Student: What is the target, and where is its site?

Tutor: It is HigB-1, the toxin of a bacterial toxin–antitoxin pair. The site is mostly helical, with exposed arginines beside some nonpolar surface.

Student: Here is the target: MIGSFKEGETGSLCRFYQYDELSGDIPMMITRQLRRKLSILAAASSERSLFQPRSNNYERLSGVLEGWSSIRINIQWRLIFRWREGVAYDVYLDPHKY

And the starting 89-residue minibinder: MTAAQRRFREVVERELALIRELGIDYEAEYDSLESVDVRVTYAGVSRWLGFMELDEDDEPSFVPGASATGEKAPSMSAAARKFKARVEQ

The predicted pose of the binder on its target:
Amino acid sequence: MIGSFKEGETGSLCRFYQYDELSGDIPMMITRQLRRKLSILAAASSERSLFQPRSNNYERLSGVLEGWSSIRINIQWRLIFRWREGVAYDVYLDPHKY
Amino acid sequence: MTAAQRRFREVVERELALIRELGIDYEAEYDSLESVDVRVTYAGVSRWLGFMELDEDDEPSFVPGASATGEKAPSMSAAARKFKARVEQ
């Protein structure tokens, strides 16, 4: 379940998810995988279900991002969110090199 | 092509045929022999319906897109039916 987006309901990620609207701050090269990963996150009911598919590379983050989780979109991008009782909160798109 | 990939193709083709019977136009974009994205169009409205793929147990699965139907649909054709109903509202 997705409970909220970090940039709110008017943010580009929420509008992309809800209305299939593309804006300039979402890289066109990732849109196919981004749709899939958002849908997987929305359909997930438990933290364990996020381990599948393995391409998610689900992890709980540490350091300055302690309390956050991530799933990978590709080698450069991930979704970051807080996971609480079956719901992802404050979901945002993060550029990350692996 | 493996037996699982052949079965996957047959399931996808059956689901697409059901969508066509509903009067819904579709575009299917295969990522591989085991994965397909589907966009649907009805009454001038076009949405990404979701995707199908083989899971790690070689079972076909469907994951719906929120823009077409919301998060729950047991199949791609069921999702397409919900999409059509929402457009008609």

How do they meet?

Tutor: The binder lays its strands and loops against target R32, R35, R36, S39 and I40, reaching out to Y17 and D20. All structures and binding effects here are predictions, not laboratory measurements.

Student: With that design as the reference, what does F51M/E71S do?

Tutor: The calculation strongly disfavors it, giving no reliable placement. Binder F51, on the third strand, rests against target R36 and I40, while loop residue E71 has no lasting contact. Losing the ring may matter, but this pair cannot isolate it.

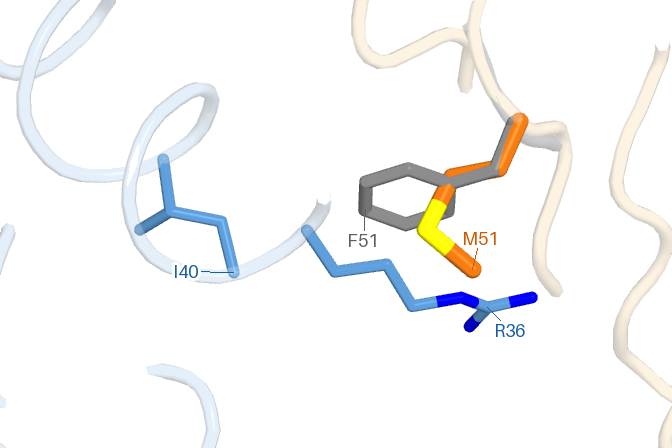
F51M overlaid on the reference pose near target R36 and I40, with the old side chain gray, the new orange and target residues blue. Each close-up shows one of several predicted models, with close polar atoms joined by dashes; the discussion ignores those that don't recur across predictions.

Student: And P64A/A79G?

Tutor: The modelled interface improves, making this mutant the reference. Binder P64, on the fourth strand, has a backbone hydrogen bond to target S39, which alanine only grazes. Position 79, in the second helix, makes no lasting contact either way. The contacts don't explain the gain.

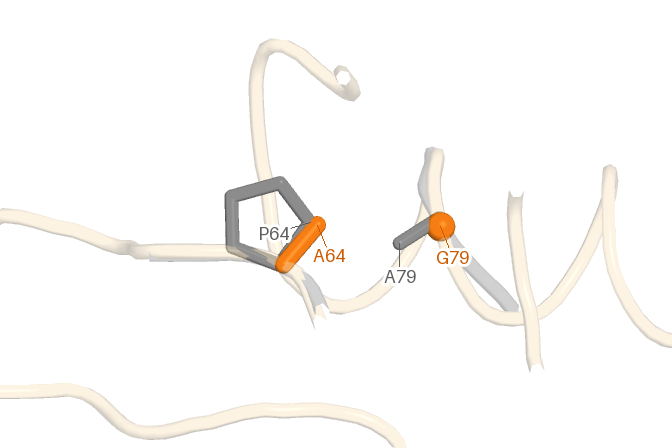
The binder swaps P64A and A79G.

Student: What about D37S/R47A/W48Y?

Tutor: It scores far below the reference, with no trustworthy pose. Binder D37, on the second strand, forms salt bridges with target R32 and R36. On the third, W48 lies against target R35, R36 and S39, and R47 skims Y19 and D20. The lost acid and smaller ring are both plausible causes.

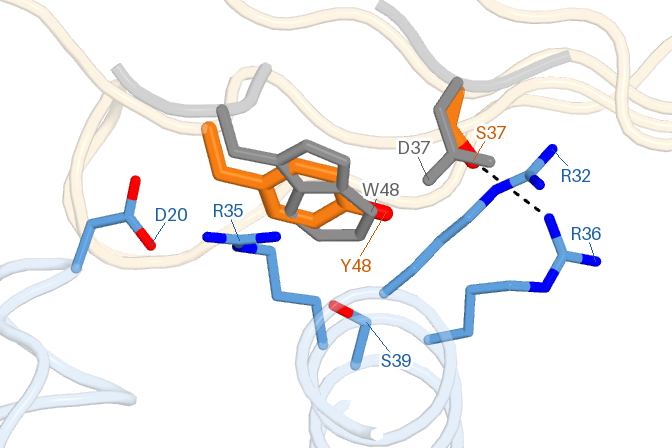
W48Y and D37S with target D20, R32, R35, R36 and S39.

Student: How does A64T fare?

Tutor: It underperforms in silico. Threonine, like alanine, only brushes target S39, but binder W48 loses its backbone hydrogen bond to target D20, and binder E53 its salt bridge to R36. The branched side chain may shift the sheet.

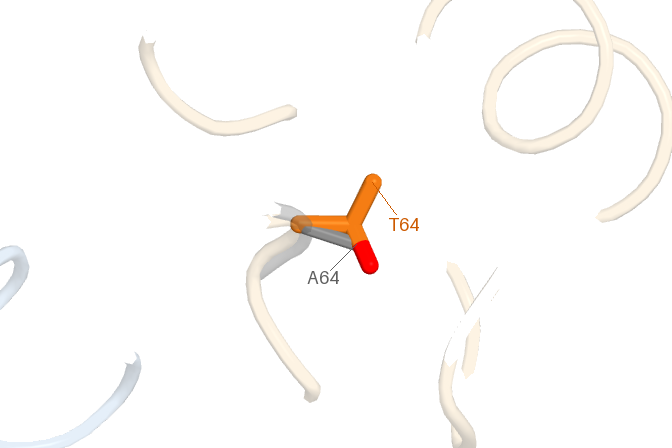
The binder swap A64T.

Student: And D31L?

Tutor: The predicted effect is strongly negative, leaving the pose uncertain. Binder D31, on the first strand, pairs with target R32. Leucine has a similar shape but no charge to offer that arginine.

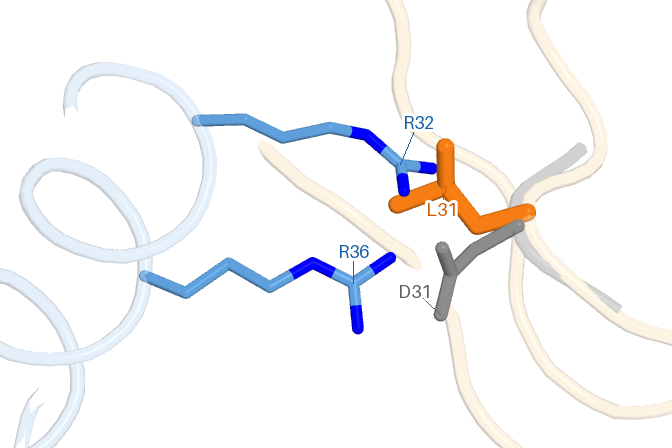
D31L overlaid on the reference pose beside target R32 and R36.

Student: What does S35Q do?

Tutor: The modelled interface deteriorates sharply. Glutamine keeps this second-strand serine's hydrogen bond to target R36 and also leans against it. R36 gains a salt bridge to binder D31 but loses the one to E53, while binder E56 settles against target Q52. The longer side chain may disturb how the acids surround R36.

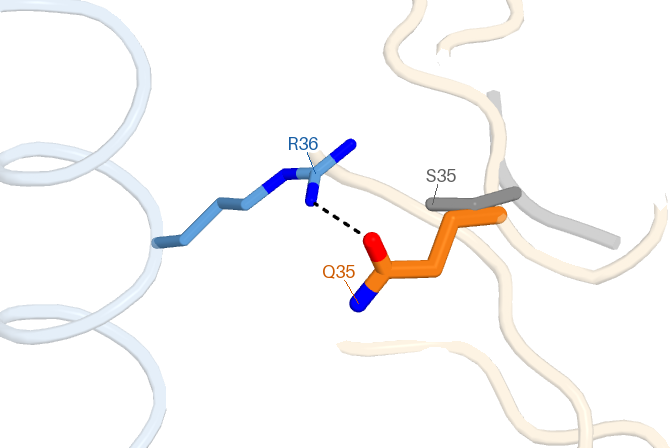
S35Q beside target R36.

Student: And D37M/F51W/E56W?

Tutor: It falls far below the reference in the calculation, without a dependable placement. It removes the acid bridging target R32 and R36, enlarges the ring at target I40, and adds bulk to a loop skimming target Q52 and R54. Their effects can't be separated.

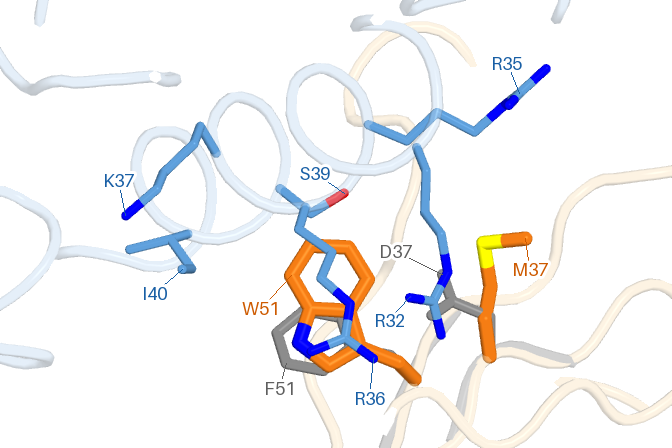
F51W and D37M overlaid on the reference pose near target R32, R36 and I40.

Student: What about R47A alone?

Tutor: The predicted effect is neutral, and the reference stays. Binder R47's faint contacts with target Y19 and D20 vanish, as do those of binder W48 and S67 with D20. They seem dispensable, which points to the other swaps in D37S/R47A/W48Y.

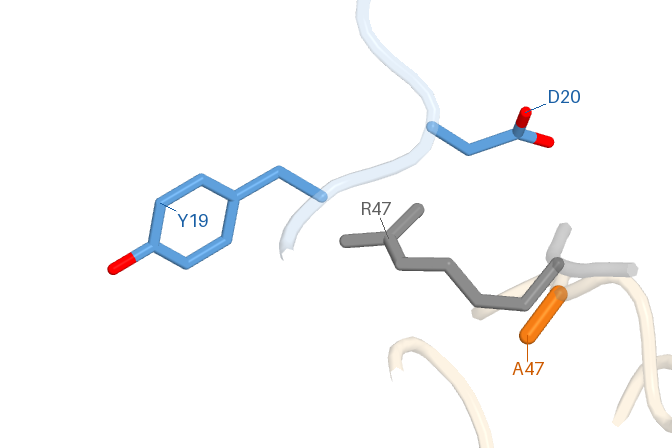
R47A near target Y19 and D20.

Student: And D37E/F51V/E56L?

Tutor: It is heavily disfavored by the calculation, and no clear pose emerges. Glutamate keeps the charge facing target R32 and R36 but lengthens its reach, valine offers target I40 less surface, and leucine removes a peripheral acid. Any could contribute.

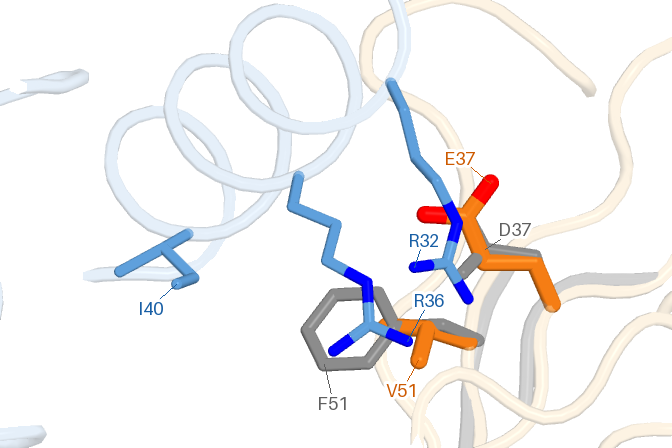
D37E and F51V overlaid on the reference pose near target R32, R36 and I40.

Student: What does F51M do by itself?

Tutor: It underperforms severely in silico, with no reliable placement, so this swap alone suffices for a large loss. Flexible methionine, though hydrophobic, presumably cannot replace a flat ring against target R36 and I40.

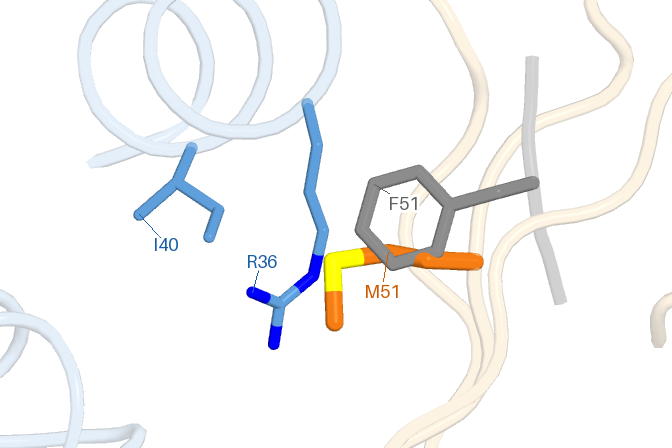
F51M beside target R36 and I40.

Student: And F51R?

Tutor: Its predicted effect is strongly negative, and the pose is unresolved. Arginine would put positive charge beside target R36 and nonpolar I40, probably suiting neither.

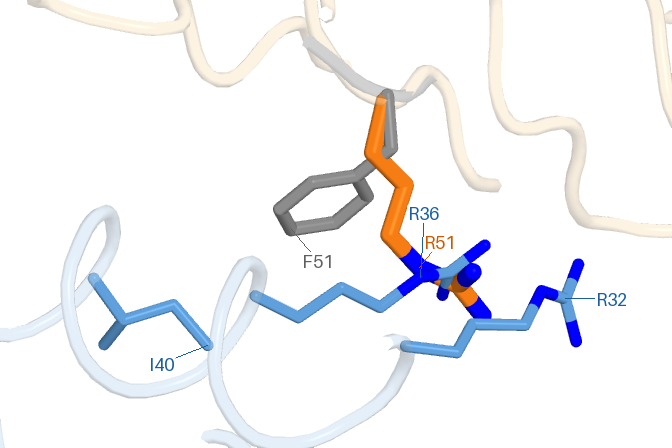
F51R overlaid on the reference pose near target R32, R36 and I40.

Student: How does L33N fare?

Tutor: The calculation favors it, so it joins P64A/A79G in the reference. Neither residue at this binder loop position holds a contact with the target. Asparagine often suits turns and might steady the loop between D31 and S35, but that is conjecture.

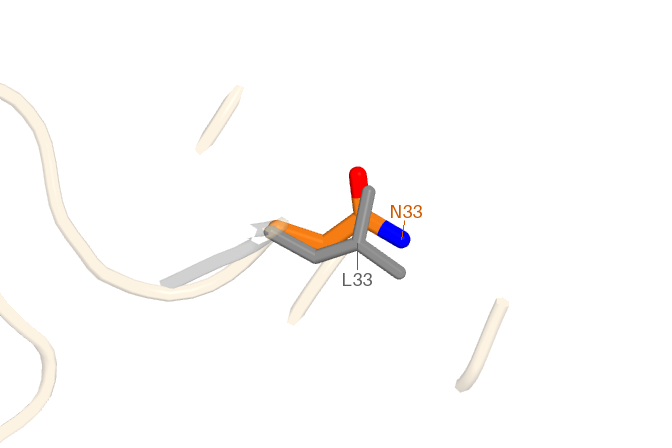
The binder swap L33N.

Student: And D31E/R39M?

Tutor: It scores far below the new reference. Binder E31 hydrogen-bonds to target Q33 instead of pairing with R32, and binder E29 loses its backbone hydrogen bond to R32. Methionine gives up second-strand R39's salt bridge to target D20, although it also removes a like charge near target R35. Either swap could be responsible.

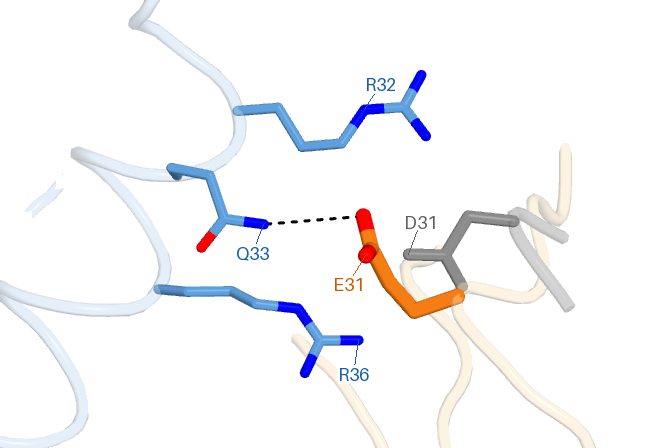
D31E with target R32, Q33 and R36.

Student: What about R47Q/E53Q/A66E?

Tutor: The modelled interface deteriorates greatly, leaving no credible pose. Third-strand E53 loses the charge that pairs with target R36, and loop residue A66 becomes large and charged against target Y17. Since binder position 47 tolerates alanine, these two are the likelier causes.

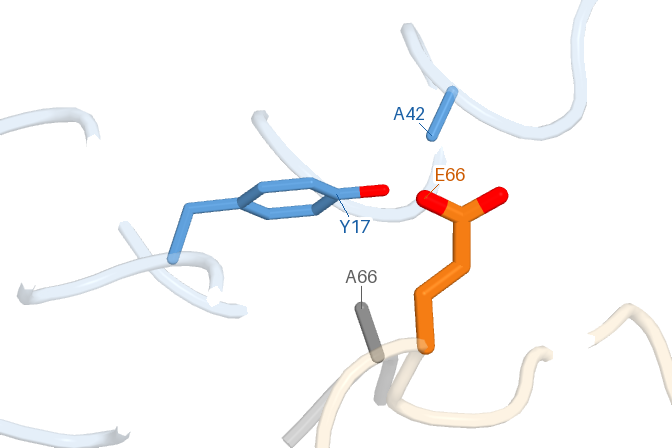
A66E overlaid on the reference pose near target Y17 and A42.

Student: And F51P/A64S?

Tutor: It underperforms by a wide margin in silico, with no settled placement. Proline removes the ring against target R36 and I40 and tends to disrupt strands. Binder A64 has a backbone hydrogen bond to target S39 in this reference, but serine's own effect is unknown.

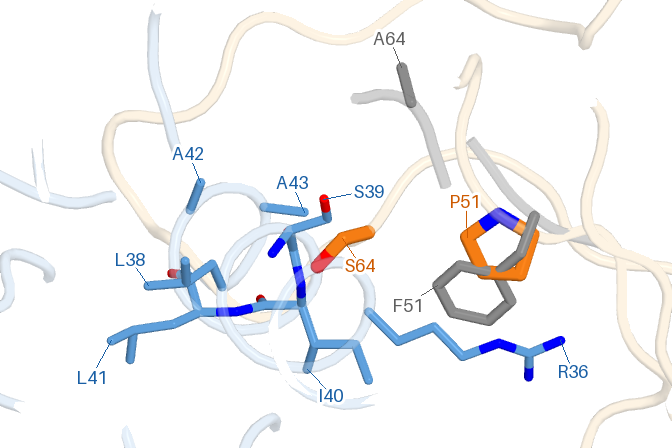
F51P and A64S overlaid on the reference pose near target R36, S39 and I40.

Student: What does D31W do?

Tutor: The calculation disfavors it strongly. Tryptophan still touches target R32, but the salt bridge goes, along with R32's contacts to binder D37 and its hydrogen bond to the E29 backbone. Taken with D31L and D31E/R39M, this suggests a short acid helps position R32 for its other partners.

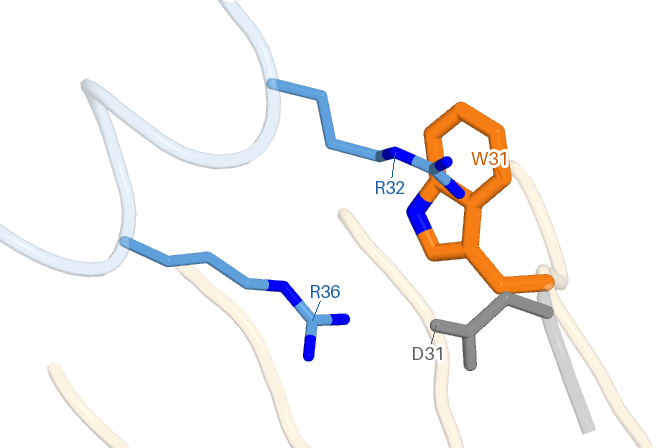
D31W beside target R32 and R36.

Student: And Y30M/A43P/R81E?

Tutor: It outperforms the reference in silico and replaces it. First-strand Y30 only grazes target R32, and none of the new residues, including P43 in a loop and E81 in the second helix, makes a lasting contact. Elsewhere, binder E56 gains a hydrogen bond to target Q52, and binder A66 and S67 engage Q18. S67 leaves target Y19 and D20, and binder D31 lies less closely against R32. The benefit may be indirect, and no single swap can be credited.

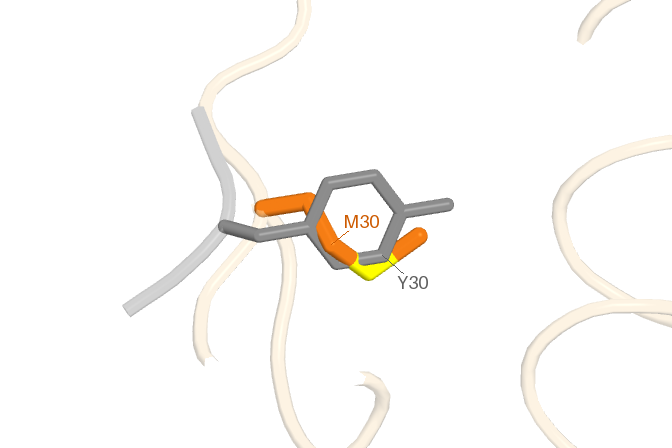
The binder swap Y30M.

Student: What about S35D/W48E/A68Y?

Tutor: Its predicted effect is sharply negative, with no dependable pose. Acids might seem suited to target R35 and R36, but they replace the binder's hydrogen-bonding serine and its broad tryptophan ring. Tyrosine also adds bulk to a loop near target Q18, so the cause is unresolved.

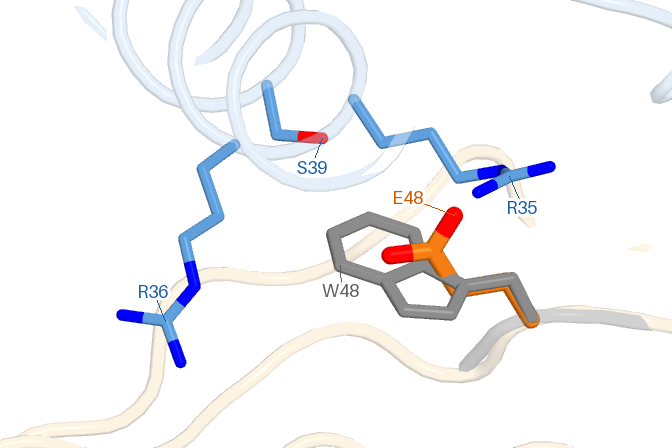
W48E overlaid on the reference pose near target R35, R36 and S39.

Student: And F51H/E53A?

Tutor: It scores far below the reference, and its placement is uncertain. Histidine offers target I40 a smaller, more polar ring, while alanine cannot form a salt bridge. Target R36 thus has two partners altered at once.

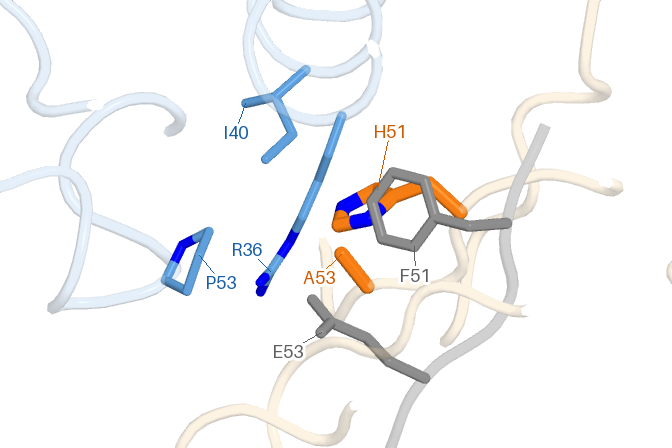
F51H and E53A with target R36, I40 and P53.

Student: Which design comes out best?

Tutor: The one carrying Y30M/L33N/A43P/P64A/A79G/R81E, which scores far above the start and has a confidently predicted interface: MTAAQRRFREVVERELALIRELGIDYEAEMDSNESVDVRVTYPGVSRWLGFMELDEDDEPSFVAGASATGEKAPSMSAGAEKFKARVEQ

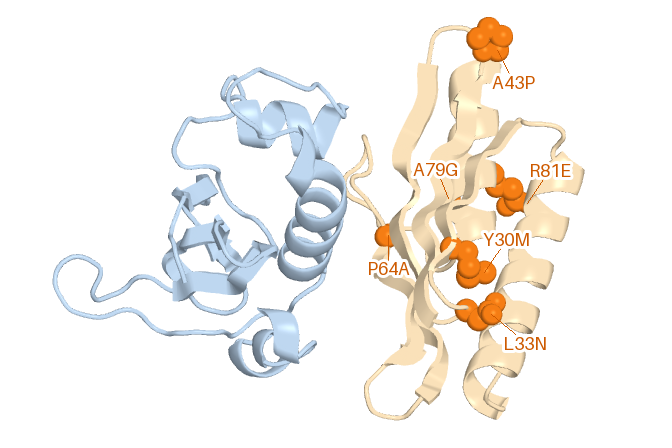
The final complex, with the target pale blue, the binder pale orange and the changed side chains as orange spheres.

Student: So what does this target want from a binder?

Tutor: The predictions favor acids around its arginines: binder E29, D31 and D37 at target R32, and D37 and E53 at target R36, with a small S35 hydrogen-bonding alongside. They favor aromatic cover too, from binder F51 over target R36 and I40, and W48 over R35, R36 and S39. Single swaps support D31, S35 and F51; the others rest on contacts or combined swaps.

Around that core, binder V63 meets target S39 and I40, binder R39 pairs with target D20, E56 reaches target Q52, and the A66–S67 loop meets target Y17 and Q18.

The calculations argue against replacing binder F51, putting hydrophobic residues at 31, glutamine at 35 or threonine at 64. The predicted gains come from swaps at the rim or away from the target, with the acidic and aromatic core left intact.